The binder covered a patch of a eukaryotic peptidyl-prolyl cis-trans isomerase where largely hydrophobic strand residues meet loops bearing both charged and nonpolar side chains.

Target: MGKENMKGGKNTGSSADGGKKGKDTSGGSGYTKVKVRHILCEKLSRALEALEKIKAGESFANVARDYSEDKARSGGDLGWVTRGAMVGEFSEKAFALPKGGMTQEPVKTKFGYHIIFVEDKQ

Starting design, a 68-residue minibinder: QYLSDDEQREIRQLERAMRDLDAEIDRLNRRRARSGGRRAARLSARIRKLIREYFAAFFRHIDLLAAQ

Predicted starting complex, target first:
């Protein structure tokens, strides 16, 4: 009998087995963390300018250094963040991006306008 | 690795600070939305300062959690 009182319909897998199921397309349910960078601008026009520079080939990290109002870390790095660590609009967009993906329009939050780049997901 | 009592206290303090900063940023955003001219500019400057403080706390919080 033991401790399997929780049903939750699924204790999948046996020991730590590959808990991920489903494929990884966008809109990722199943991911709990994303490794992200962002550029944060108070004004939309500045965020659009930053985005154009990245699309023209400048590196995200260099543009973040020049444009982002969040300068706490180099290159706009936020590290690994969980789904609830940032405001909902940021989290929704970040978790919807594929690995290596970037928002194609600025994302508005209470902090301003973000450009979000996802380096990895897990 | 377990966090020390001091580190656990710091984590709780950071979480409280982030909640308080988030709430204050919301209040100032609403006030700025009703303002114009110089008052809106002063509120924008204050909001920028609070946002910098929020992210400083956010990064310290992540660093403490990652050290375990």
């Amino acid at each position: 009998m033991g401790k399997e009182n929780m049903k939750g319909g699924k204790n999948t897998g046996s020991s730590a087995d590959g808990g991920k199921k489903g494929k990884d397309t966008s809109g990722g349910s199943g991911y709990t963390k994303v490794k992200v960078r962002h550029i944060l601008c108070e004004k939309l026009s500045r965020a659009l300018e930053a985005l154009e520079k990245i699309k023209a080939g400048e590196s995200f990290a260099n543009v973040a250094r020049d444009y982002s109002e969040d300068k706490a870390r180099s290159g706009g790095d936020l590290g690994w963040v969980t789904r609830g660590a940032m405001v909902g609009e940021f989290s929704e967009k970040a978790f919807a991006l594929p690995k290596g993906g970037m928002t194609q329009e600025p994302v508005k939050t209470k902090f301003g306008y973000h450009i979000i780049f996802v380096e990895d997901k897990q | 690795q377990y966090l020390s009592d001091d580190e656990q206290r710091e984590i709780r303090q950071l979480e409280r600070a982030m909640r308080d900063l988030d709430a204050e940023i919301d209040r100032l955003n609403r006030r700025r939305a009703r303002s114009g001219g110089r008052r809106a500019a002063r509120l924008s400057a204050r909001i920028r300062k609070l946002i910098r403080e929020y992210f400083a706390a956010f990064f310290r919080h992540i660093d403490l959690l990652a050290a375990q």

The target's strands contributed H38, L40, L78, V81 and F111 to this patch, and its loops E42, D70, A72, R73, D77, A85, M86 and K110. The binder faced them with two helices. All structures and binding outcomes were predicted by computer, not measured. Each design was built on and compared with the reference, the best design up to that point. Mutations refer to binder positions.

## Design 1: Y54->L

With Y54->L, predicted binding went down. Y54, on helix 2, had rested against target F111, and the variant could not be placed reliably. Leucine is hydrophobic but may be a poor substitute for an aromatic ring here.

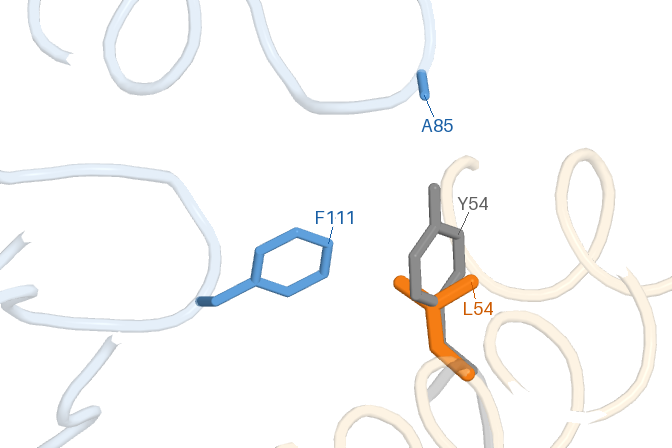
Y54->L overlaid on the earlier pose near target A85 and F111, with the old side chain gray, the new one orange and target residues blue. These views use one predicted model apiece and draw its polar contacts as dashes; the description keeps to bonds found in a majority of the models.

## Design 2: R48->K, F55->E, F59->I

The binding outlook for R48->K, F55->E and F59->I together was likely negative. On helix 2, R48 had formed a salt bridge with target E42, F55 had contacted H38, D70, L78, M86 and F111, and F59 had contacted A72, R73, D77 and L78. No dependable pose emerged. Burying glutamate near target D70 was a plausible cost, but no mutation was isolated.

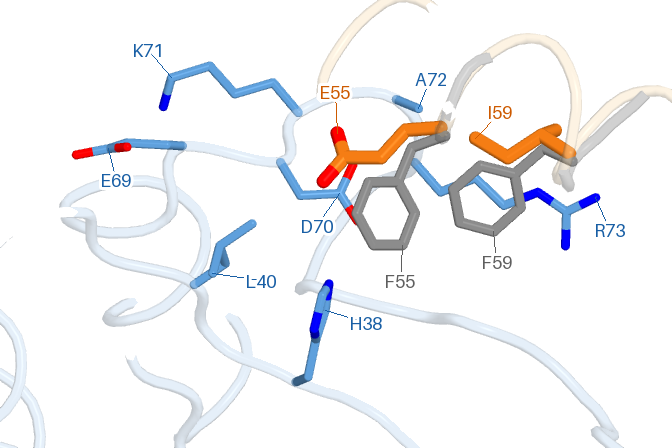
F55->E and F59->I overlaid on the earlier pose near target H38, L40, D70 and R73.

## Design 3: I25->V

In silico, I25->V lowered affinity. I25, on helix 1, had nestled against target K110 and F111. The variant's placement was uncertain, but valine, one carbon smaller, may have filled that space less well.

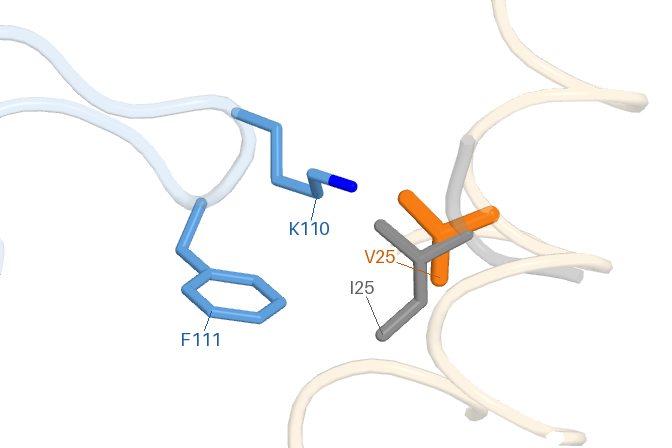
I25->V beside target K110 and F111.

## Design 4: I51->Y

Placed in the reference, I51->Y shifted predicted binding unfavorably. I51, on helix 2, had leaned on target F111. The model found no reliable arrangement with tyrosine, whose larger, polar-tipped ring may not have fitted.

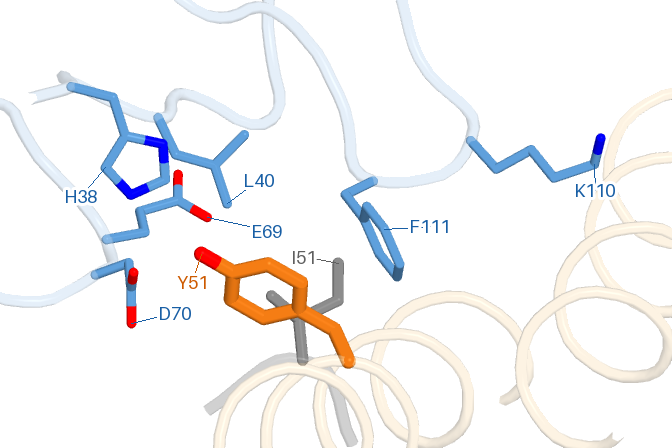
I51->Y near target H38, L40 and F111.

## Design 5: D26->A

The computed binding of D26->A was judged worse than that of the reference. D26, on helix 1, had lain against target K110 in a salt bridge. The variant's pose was unresolved, but alanine offers no polar group to the lysine, which may explain the loss.

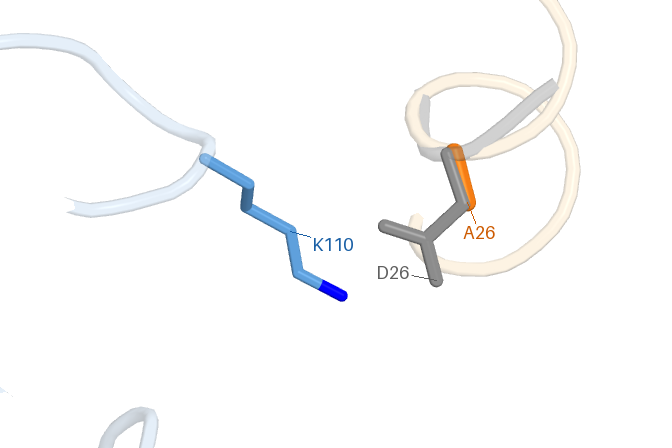
D26->A overlaid on the earlier pose beside target K110.

## Design 6: Y54->K

The Y54->K variant was predicted to be a weaker binder than the reference. It replaced the ring against target F111 with a flexible, charged chain and had no dependable pose. As with leucine, the missing aromatic surface was a likely cause.

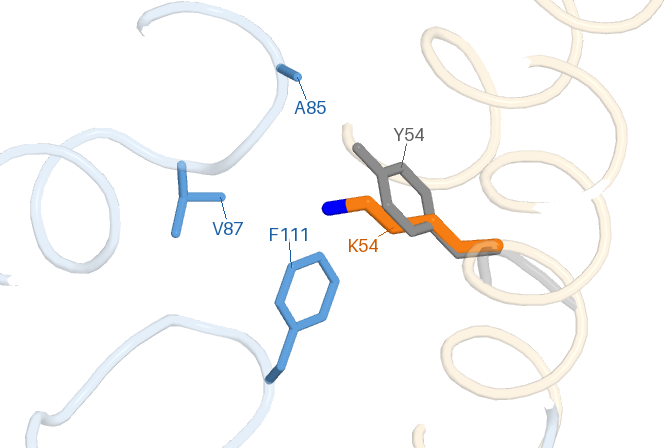
Y54->K overlaid on the earlier pose near target A85, V87 and F111.

## Design 7: F59->Y

With F59->Y, predicted binding rose sharply. The tyrosine kept contact with target A72, R73 and L78, gave up D77, and both touched and hydrogen-bonded to D70. Its hydroxyl probably supplied a partner for that carboxylate while the ring preserved the packing. This design became the reference.

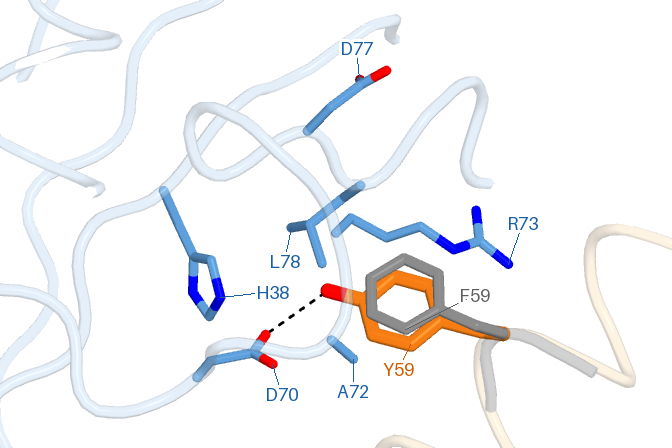
F59->Y among target D70, A72, R73, D77 and L78.

## Design 8: L3->S, D26->S, S44->A

The binding outlook for L3->S, D26->S and S44->A together was likely positive. Position 3, in a loop, had no persistent target contact before or after, and position 44, on helix 2, only grazed target E42 in both designs. S26 replaced the salt bridge to target K110 with a hydrogen bond, keeping a polar link that alanine could not offer. The gain could not be assigned to one mutation, and all three were carried forward.

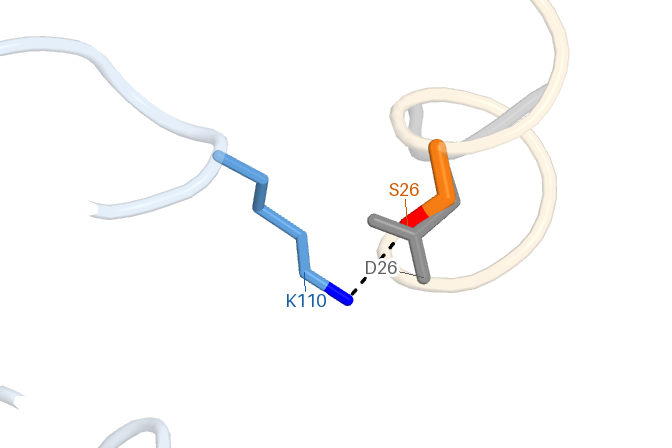
D26->S beside target K110.

## Design 9: Y54->V

In silico, Y54->V lowered affinity greatly. The variant could not be positioned reliably, and the short valine probably left target F111 poorly covered. Leucine, lysine and valine all lack the ring, which pointed to an aromatic preference.

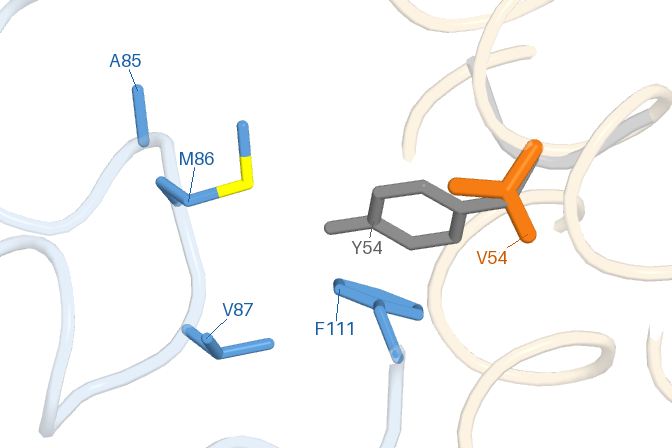
Y54->V overlaid on the earlier pose near target A85, M86, V87 and F111.

## Design 10: D22->S

Introduced into the reference, D22->S shifted predicted binding favorably. D22, on helix 1, had rested against target K110 and formed a salt bridge with it. S22 instead hydrogen-bonded to K110 through both its backbone and its side chain. The smaller residue may have let the lysine approach the helix more closely. This design became the reference.

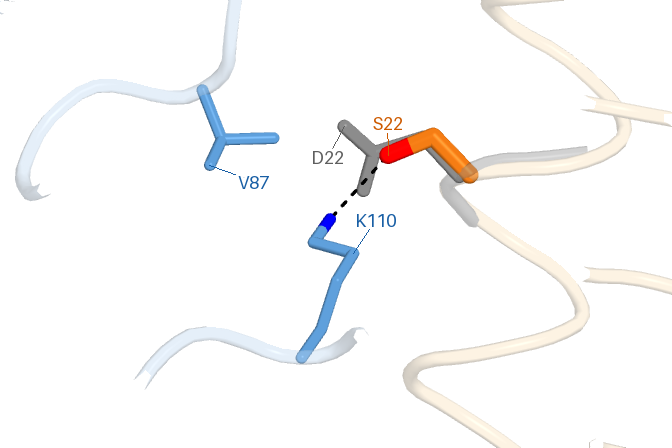
D22->S near target V87 and K110.

## Design 11: Y59->E

The computed binding of Y59->E was judged far worse. Glutamate still touched target A72, R73 and L78 and gained a salt bridge to R73, but it put a like charge beside D70, where tyrosine had made a hydrogen bond. Elsewhere, the binder's S22 backbone bond and I25 contact with target K110 disappeared. Repulsion and loss of the ring apparently outweighed the new ion pair.

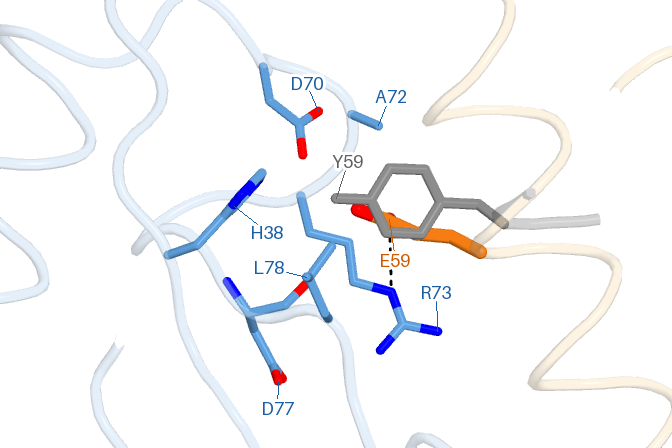
Y59->E among target D70, A72, R73 and L78.

## Design 12: R31->L

The R31->L variant was predicted to bind about as well as the reference. Neither side chain at this helix 1 position engaged the target consistently, which probably explained the indifference. R31 was retained.

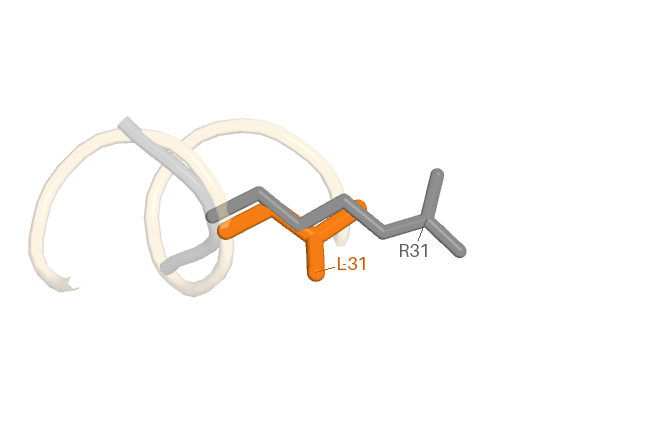
R31->L, with no target residue near enough to be drawn.

## Design 13: N29->Q, R48->H, I51->Y

With N29->Q, R48->H and I51->Y together, predicted binding fell steeply. N29, on helix 1, had hydrogen-bonded to the backbone of target K110, R48 had paired with E42, and I51 had touched F111. The variant's pose was uncertain. Glutamine lengthens the amide's reach, histidine is mostly uncharged, and I51->Y had already been unfavorable alone, but their shares could not be separated.

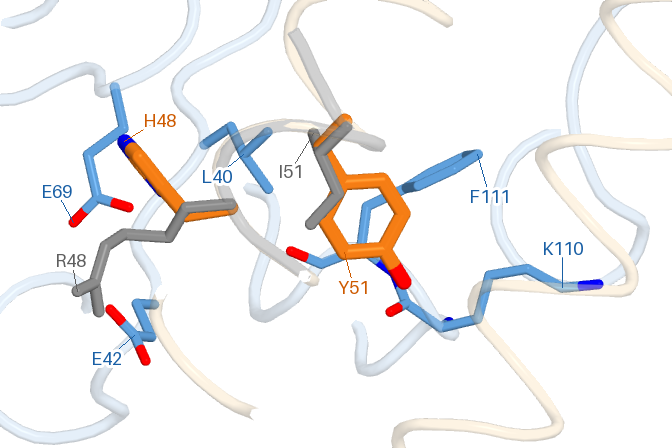
I51->Y and R48->H overlaid on the earlier pose near target L40, E42 and F111.

## Design 14: S26->E, A44->S, Y59->F

The binding outlook for S26->E, A44->S and Y59->F together was likely negative. E26 exchanged a hydrogen bond to target K110 for packing and a salt bridge, and S44 hydrogen-bonded to E42. F59 regained target D77 but lost D70, and the binder's S22 lost its backbone bond to K110. Design 7 made the missing hydroxyl a likely contributor, though it was not isolated here.

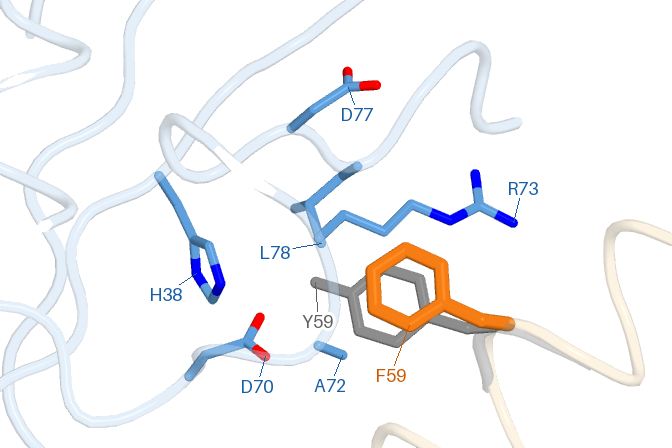
Y59->F among target D70, A72, R73, D77 and L78.

## Design 15: F58->K

In silico, F58->K lowered affinity substantially. F58, on helix 2, had covered target L78, V81, A85 and M86. The variant had no reliable placement, plausibly because this nonpolar patch offered nothing to offset a charge.

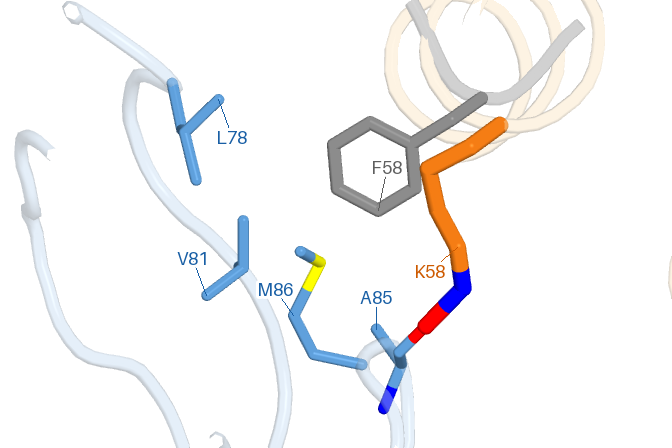
F58->K near target L78, V81, A85 and M86.

## Design 16: S22->W

Placed in the reference, S22->W shifted predicted binding very unfavorably. S22 had hydrogen-bonded to target K110, and the variant's pose could not be established. Tryptophan lacks the hydroxyl and may have crowded a site that accommodated aspartate and favored the smaller serine.

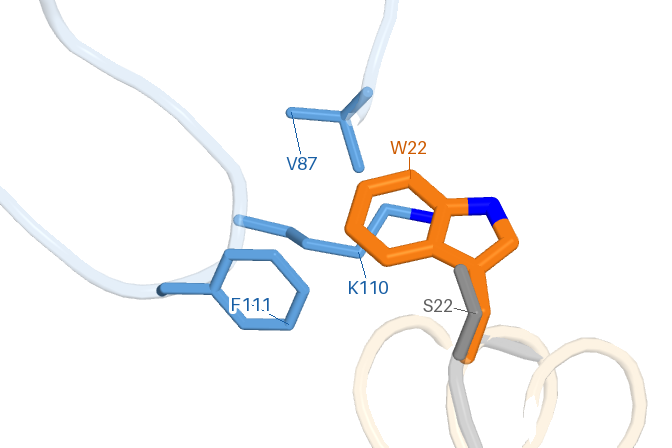
S22->W overlaid on the earlier pose near target V87, K110 and F111.

## Final design and target preferences

Design 10 was the best overall, carrying L3->S, D22->S, D26->S, S44->A and F59->Y. It had a confidently modelled interface and was predicted to bind far better than the starting design.

Final sequence: QYSSDDEQREIRQLERAMRDLSAEISRLNRRRARSGGRRAARLAARIRKLIREYFAAFYRHIDLLAAQ

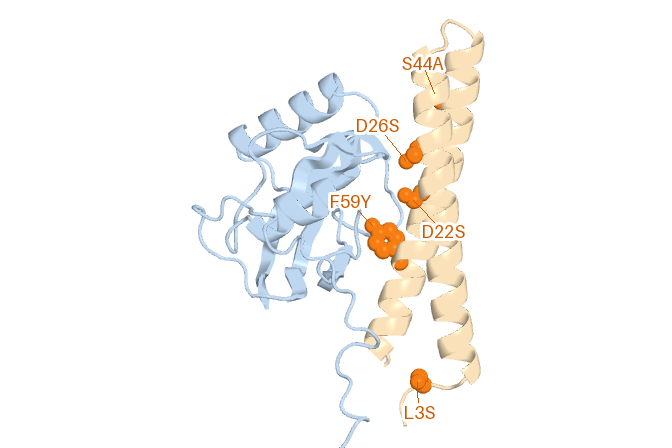
The final complex, with the target pale blue, the binder pale orange and side chains that differ from the start as orange spheres.

The predictions favored a hydrophobic core on the binder: I25, I51 and aromatic Y54 around target F111, F55 against H38, L40, D70, M86 and F111, and F58 over L78, V81, A85 and M86. At binder position 59 they favored tyrosine, combining ring packing with a hydrogen bond to target D70.

Around target K110, they favored a small hydrogen-bonding residue at binder position 22 and a polar one at 26, with N29 bonding to the target backbone. Binder R32 and R48 paired with target E42, and D63 with R73, although none of these salt bridges was tested alone.

The predictions disfavored removing the ring at 54, shortening I25, alanine at 26, bulky aromatics at 22 or 51, a charge in the patch under F58, and an acid beside target D70. Adding a salt bridge did not by itself ensure better predicted binding.